Designing a minibinder against a DUF1508 domain-containing protein

How does a small protein hold on to a surface that is greasy in one place and charged in the next? Our target, a DUF1508 domain-containing protein from Burkholderiaceae, sets aromatic and aliphatic side chains beside acids, bases and polar backbone. Covering nonpolar surface is generally favorable, but a polar group stripped of water needs a new partner. The structures and binding effects described here are computed estimates, and only experiments could confirm them.

Target sequence: MIRRDFFFIELLIEKLDAGLYEWRAEPRGGGAVLVQGNGESIEDCIRGARSILGASDGVELRYDSYCAGTFTGTEINENPALYATKAGDLARYFKAVEASLD

Starting binder, 94 residues: MFDEIMSYIKNYLRTGDFEKLKSFYENNPIIREMDGAADDKAKEVFGGMSSKDIEAALLFRAFMKNVLYKGYSEEAIKKALKILLEALKKIKAQ

A model of the two together, with the target as the first chain:
Amino acid sequence: MIRRDFFFIELLIEKLDAGLYEWRAEPRGGGAVLVQGNGESIEDCIRGARSILGASDGVELRYDSYCAGTFTGTEINENPALYATKAGDLARYFKAVEASLD
Amino acid sequence: MFDEIMSYIKNYLRTGDFEKLKSFYENNPIIREMDGAADDKAKEVFGGMSSKDIEAALLFRAFMKNVLYKGYSEEAIKKALKILLEALKKIKAQ
């Protein structure tokens, strides 16, 4: 019987300033940071996380606290720009909602 | 799946019945949960879905996670779901 261990992570990306982003990978459900880095864009952060993404069975992608969705690490690594766009779009949608409240 | 998601969103915007929409989300394993199941379960479930259906389901899931996680007021939820509905209409029109 082959054991199926699902390695799920959260990849959290935060914009600190124009052209300065931080990222960290954490196991789903919490725990110590597995790996972290920085980048000049959301896409640059995703590319920086390429190795941990490739080792994962599933990734919840978060940008500026907003959930962009859950994907496979392989999907993200095959098209980092697409998933950076998805993350940025989701954050923009919710930031616009929050701004419209006051 | 696509048409079903849109129907539930439209019903919420018309009636204000968020619990019906939330229950649809929570009771749909495809929409609610995509754990590393992109292996066996995702293949089984996504195998019958068009790319538009998949895109709609993933976008709906992302919006619902944010809406439920962020503790938004009823007015913020309505605004977010109006935005989602417009995004889904664009996907359908492609």
């Amino acid at each position: 019987m082959i054991r199926r261990d699902f390695f799920f992570i959260e990849l959290l990306i935060e914009k600190l300033d124009a052209g300065l982003y931080e990222w960290r990978a954490e196991p789903r459900g919490g725990g110590a940071v597995l790996v972290q880095g920085n980048g000049e864009s959301i896409e640059d952060c995703i590319r920086g996380a390429r190795s941990i993404l490739g080792a994962s069975d599933g990734v919840e992608l978060r940008y500026d606290s907003y959930c962009a969705g859950t994907f496979t690490g392989t999907e993200i690594n095959e098209n980092p720009a697409l998933y950076a766009t998805k993350a940025g779009d989701l954050a923009r949608y919710f930031k616009a909602v929050e701004a419209s409240l006051d | 799946m696509f048409d079903e998601i849109m129907s539930y969103i439209k019903n919420y915007l018309r009636t204000g019945d968020f619990e019906k929409l939330k229950s649809f989300y929570e009771n749909n394993p495809i929409i609610r949960e995509m754990d590393g199941a992109a292996d066996d379960k995702a293949k089984e479930v996504f195998g019958g879905m068009s790319s538009k259906d998949i895109e709609a389901a993933l976008l709906f899931r992302a919006f619902m996670k944010n809406v439920l996680y962020k503790g938004y007021s009823e007015e913020a939820i309505k605004k977010a779901l109006k935005i989602l509905l417009e995004a889904l209409k664009k996907i359908k029109a492609q």

Each round mutates the baseline, meaning the best design so far, and is compared with it.

Round 1. What does Ala38Gly, which removes a methyl group from a binder loop, do?

Result: The variant scores about level with the baseline and is not kept. Alanine rests against the target's Thr72, while glycine makes no lasting contact, so that packing seems to be worth little here.

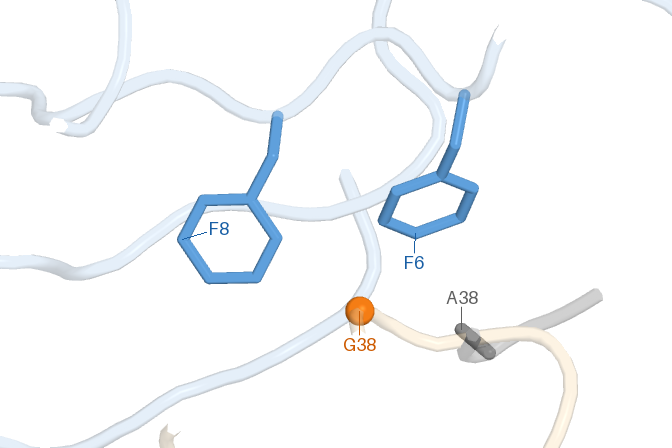
Ala38Gly near target Phe6 and Phe8, with the old binder laid onto the new pose, the old side chain gray, the new residue orange and target residues blue. Here and below, any dashes link polar atoms that lie close in one sampled model; a bond that most other predictions lack is treated as absent in the text.

Round 2. How does Ile83Phe fare in the binder's helix 6?

Result: It is predicted to weaken binding. Isoleucine lies against the target's Tyr93, and with phenylalanine the binder cannot be placed reliably. A rigid ring may not fit where the branched chain does.

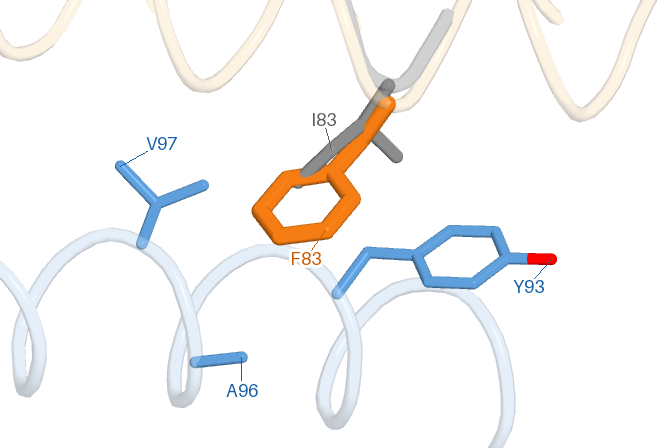
Ile83Phe with target Tyr93, Ala96 and Val97.

Round 3. What about Ala62Gly, in the binder's helix 5?

Result: It underperforms in silico. Alanine only grazes the target's Cys67, Ala68, Gly69 and Leu90, yet without it the bound arrangement becomes uncertain. Glycine's flexibility may loosen the helix, which could matter more than those light contacts.

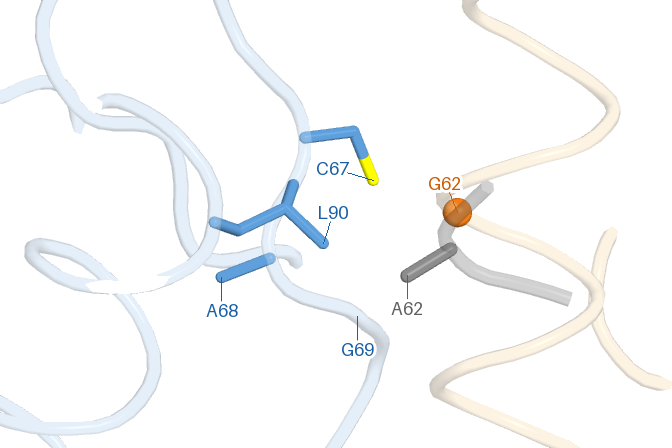
Ala62Gly with target Cys67, Ala68, Gly69 and Leu90.

Round 4. Tyr69Glu trades a ring for an acid in helix 5. Which way does it go?

Result: The mutation is predicted to strengthen binding and enters the baseline. Tyrosine has no consistent partner, whereas glutamate forms a salt bridge with the target's Arg62. That charge pairing is the likely source of the gain.

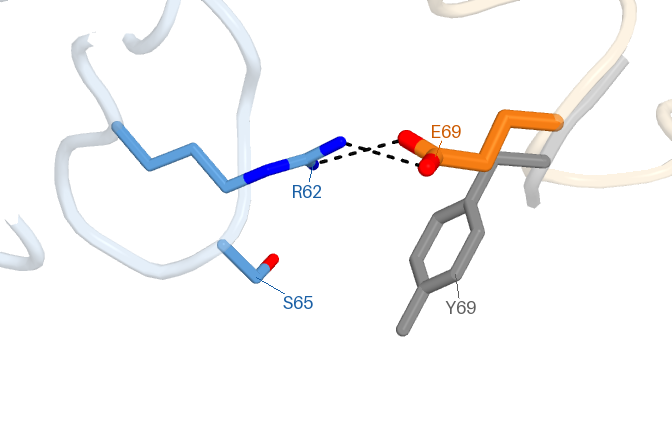
Tyr69Glu with target Arg62 and Ser65.

Round 5. What happens when Asn66Phe replaces an amide with a ring in the same helix?

Result: The design scores far below the baseline. Asparagine hydrogen-bonds to the backbone of the target's Cys67 and nestles against Cys67 and Phe94. Phenylalanine yields no dependable bound structure, plausibly because it is bulkier and its side chain cannot make that bond.

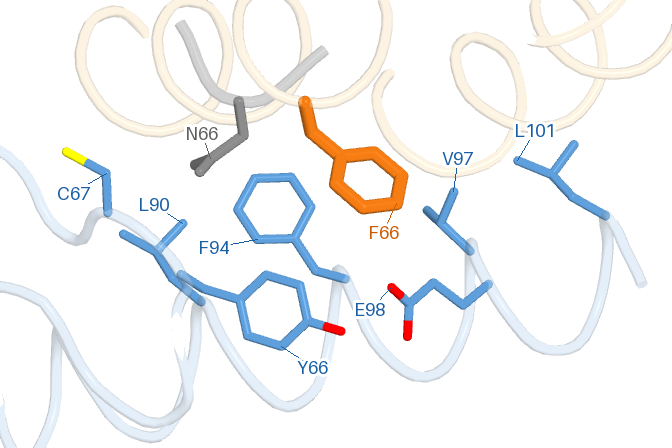
Asn66Phe with target residues including Tyr66, Cys67 and Phe94.

Round 6. How does Phe63Met, a swap between hydrophobic residues in helix 5, compare?

Result: It is predicted to weaken binding greatly. Phenylalanine sits among the target's Leu90, Tyr93 and Phe94, and with methionine the binder's position is unresolved. This patch seems to want a broad, flat ring.

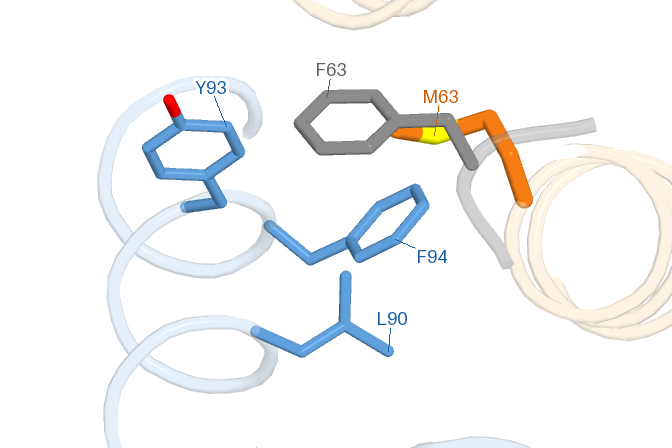
Phe63Met with target Leu90, Tyr93 and Phe94.

Round 7. Ala76Trp puts a much larger side chain on helix 6. What follows?

Result: The variant scores below the baseline. Alanine touches the target's Leu101, and tryptophan also reaches Val97 and Glu98. However, binder Tyr72 loses its packing and hydrogen bond with target Glu98, and binder Lys79 its hydrogen bond to target Ser100. The bulk apparently costs its neighbors more than it contributes.

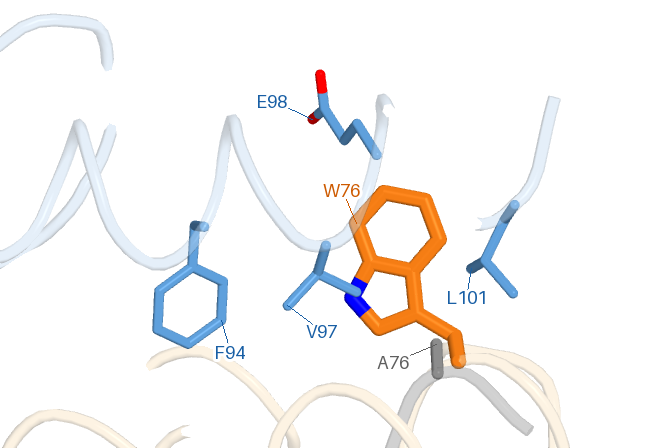
Ala76Trp with target Phe94, Val97, Glu98 and Leu101.

Round 8. What do Leu59Val and Phe63Leu do together in helix 5?

Result: The pair underperforms by a wide margin in silico, with no trustworthy placement on the target. Binder Leu59 only brushes target Leu90, while binder Phe63 engages Leu90, Tyr93 and Phe94. Round 6 makes the lost ring the likelier cause, but valine may contribute.

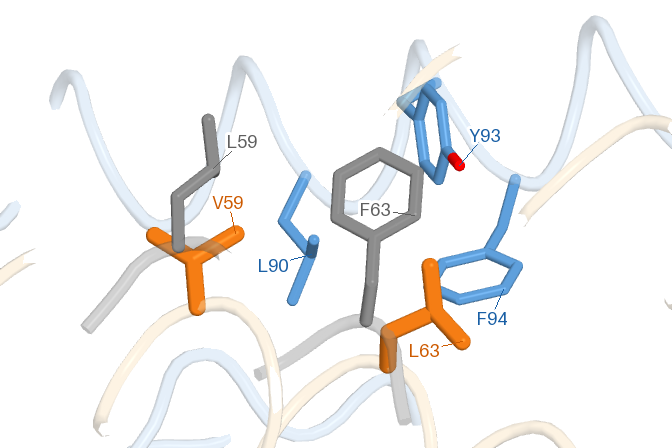
Leu59Val and Phe63Leu with target Leu90, Tyr93 and Phe94.

Round 9. What if Asn66Gly removes that helix 5 side chain altogether?

Result: Predicted binding weakens. The hydrogen bond and packing with the target's Cys67 disappear, leaving a faint touch on its Phe94. Since shrinking and enlarging both hurt, excess bulk alone cannot explain this position's preferences.

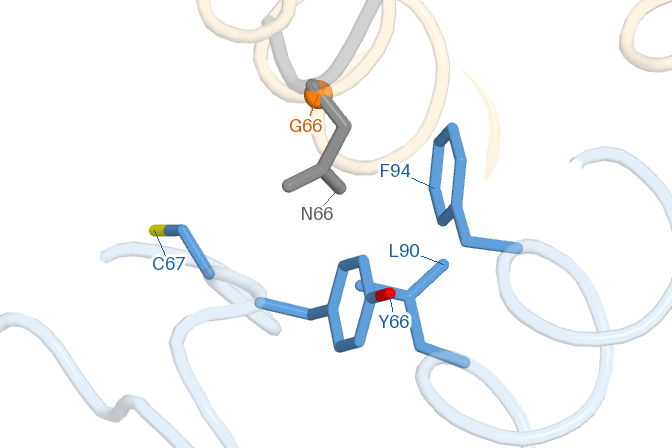
Asn66Gly with target Tyr66, Cys67, Leu90 and Phe94.

Round 10. Glu69Arg reverses a charge on helix 5. What would you expect?

Result: It scores below the baseline, so glutamate stays. Arginine finds a salt bridge with the target's Glu60, but gives up the one with Arg62 and brings positive charge close to that residue. The exchange appears unfavorable overall.

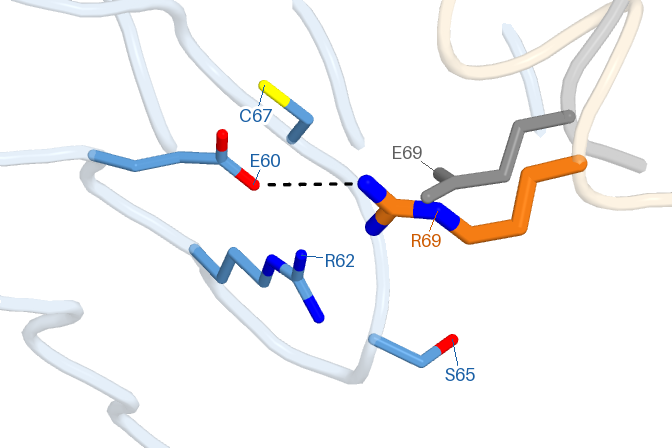
Glu69Arg with target Glu60, Arg62, Ser65 and Cys67.

Round 11. What comes of pairing Ala37Met in the loop with Asp39Phe in the adjoining helix 4?

Result: The pair outperforms the baseline in silico, and both are carried forward. Neither old residue holds a contact, while methionine skims the target's Thr70 and phenylalanine its Glu75. Binder Asp35 regains the salt bridge to target Arg28 seen in the starting design, although binder Lys65 now also lies near that positive charge. The loop may be settling differently, and neither mutation can be credited alone.

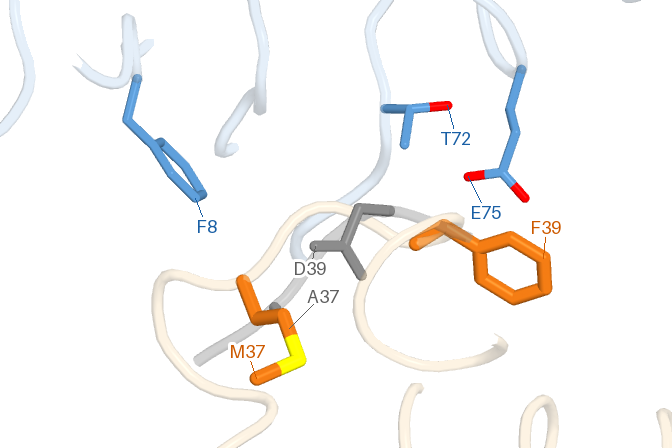
Ala37Met and Asp39Phe with target Phe8, Thr72 and Glu75.

Round 12. How does the loop mutation Ala38Gly fare on this baseline?

Result: It is predicted to strengthen binding greatly and is kept. Alanine's light touch on target Thr72 gives way to a hydrogen bond from glycine's backbone to target Glu75. Binder Gly36 gains a backbone-to-backbone hydrogen bond with target Thr72, and binder Asp40 settles against target Glu75. Glycine probably permits a loop shape that alanine resists. The same mutation is neutral in round 1, so its value seems to depend on the changes adopted since.

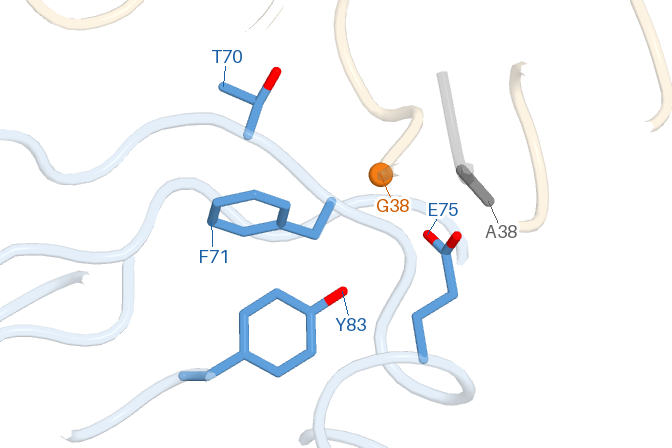
Ala38Gly, with the old binder laid onto the new pose, near target Thr70, Phe71, Glu75 and Tyr83.

Round 13. Phe39Lys puts a positive charge at the start of helix 4. What is the effect?

Result: Predicted binding is essentially unchanged, and phenylalanine stays. Both residues hydrogen-bond to the target's Glu75 through their backbone, which may be why the swap matters so little.

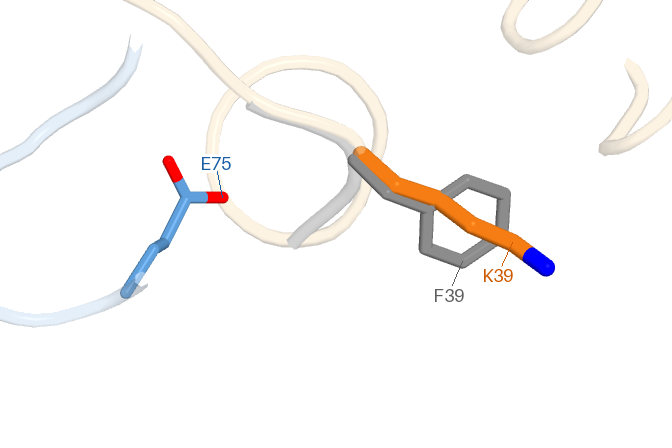
Phe39Lys with target Glu75.

Round 14. How do Asp40Arg in helix 4 and Arg61Gln in helix 5 combine?

Result: Together they underperform in silico. Binder Arg40 keeps the backbone bond to target Glu75 and adds a salt bridge with target Glu78. But Gln61 lacks arginine's hydrogen bond to target Thr70, binder Gly36 loses its backbone bond to target Thr72, and binder Gly38 and Lys41 lose theirs to target Glu75. The losses seem to outweigh the new bridge, though either mutation could be responsible.

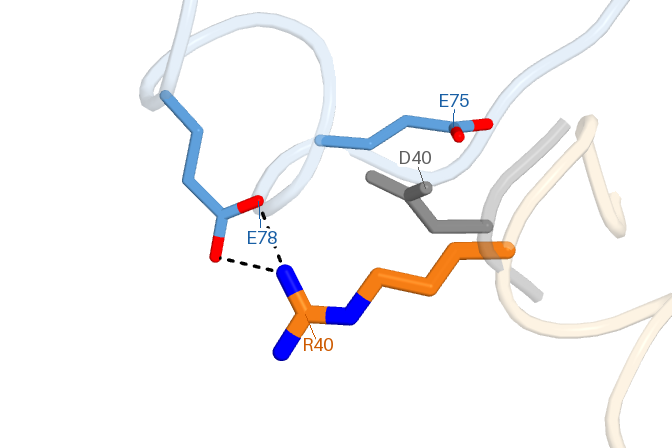
Asp40Arg with target Glu75 and Glu78.

Round 15. What does lengthening the helix 4 acid with Asp40Glu do?

Result: The two designs score about the same, and aspartate remains. Glutamate preserves the backbone bond and packing with the target's Glu75 while avoiding aspartate's close approach to the negative charges of Glu75 and Glu78. That repulsion appears to cost little.

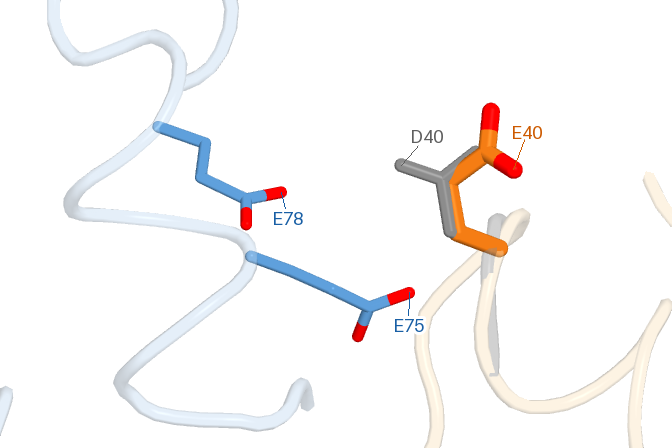
Asp40Glu with target Glu75 and Glu78.

Round 16. What happens with Asn66Val in the binder's helix 5 plus Glu75Trp in its helix 6?

Result: The variant scores far below the baseline. Valine still lies against the target's Cys67 and Phe94 but loses the hydrogen bond to the Cys67 backbone. Tryptophan retains contact with target Leu101 and adds Ser100, while binder Lys79 loses its hold on Leu101 and the Ser100 backbone. Rounds 5 and 9 point toward the missing amide, but the effects are not separated here.

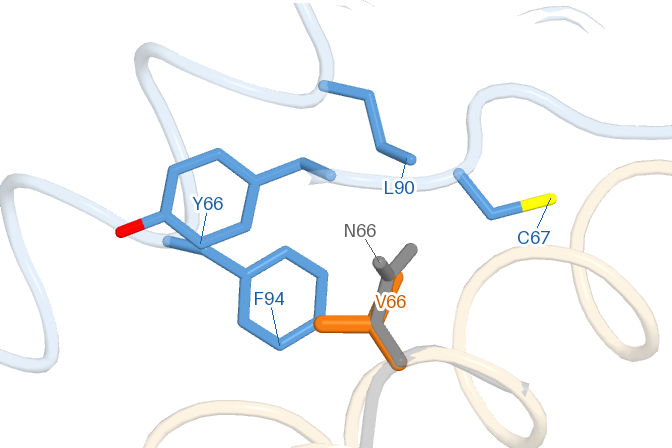
Asn66Val with target Tyr66, Cys67, Leu90 and Phe94.

Round 17. Phe63Trp enlarges the ring on helix 5. How does it compare?

Result: It performs about equally in silico and is not adopted. Tryptophan meets the same target residues, Leu90, Tyr93 and Phe94, although binder Ala62 loses its packing with Leu90. This fits a preference for an aromatic ring, with no reward for extra size.

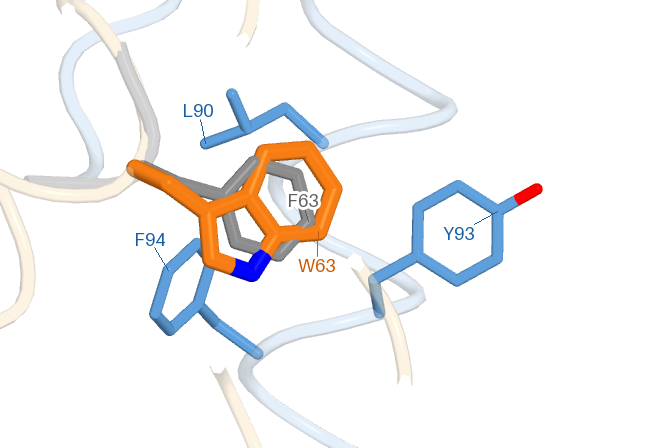
Phe63Trp with target Leu90, Tyr93 and Phe94.

The best design overall is the baseline from round 12. It carries Ala37Met, Ala38Gly, Asp39Phe and Tyr69Glu, scores far above the start, and has a confidently predicted interface.

Final sequence: MFDEIMSYIKNYLRTGDFEKLKSFYENNPIIREMDGMGFDKAKEVFGGMSSKDIEAALLFRAFMKNVLEKGYSEEAIKKALKILLEALKKIKAQ

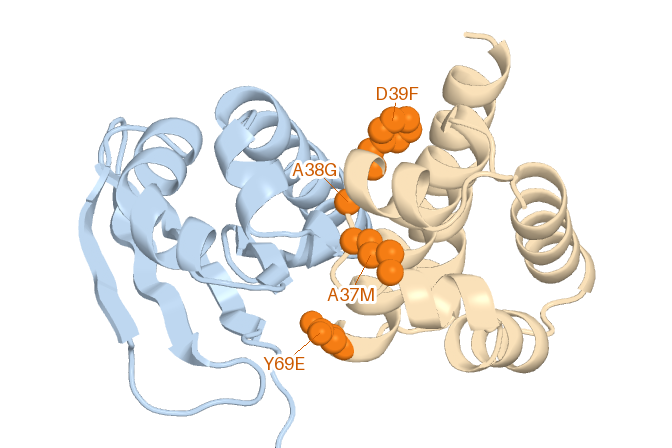
The whole final complex, with the target pale blue, the binder pale orange and the side chains that differ from the start as orange spheres.

So what does this target want from a binder? On helix 5, the predictions favor phenylalanine or tryptophan at position 63 against the target's Leu90, Tyr93 and Phe94, alanine over glycine at 62, and asparagine at 66 to bond with the target's Cys67 backbone. They also favor matched charges, with binder Glu69 facing target Arg62, alongside binder Lys65 facing target Glu60. On helix 6, alanine at 76 and isoleucine at 83 are preferred to the large rings tried there.

In the loop leading into helix 4, the predictions favor backbone hydrogen bonds to the target's Thr70, Thr72 and Glu75, obtained with binder Gly38 in the company of the other retained mutations. Position 39 accepts phenylalanine or lysine, and position 40 either acid. They argue against losing the ring at 63 or the amide at 66, placing a positive charge at 69, and adding a new contact at the expense of the hydrogen bonds around it.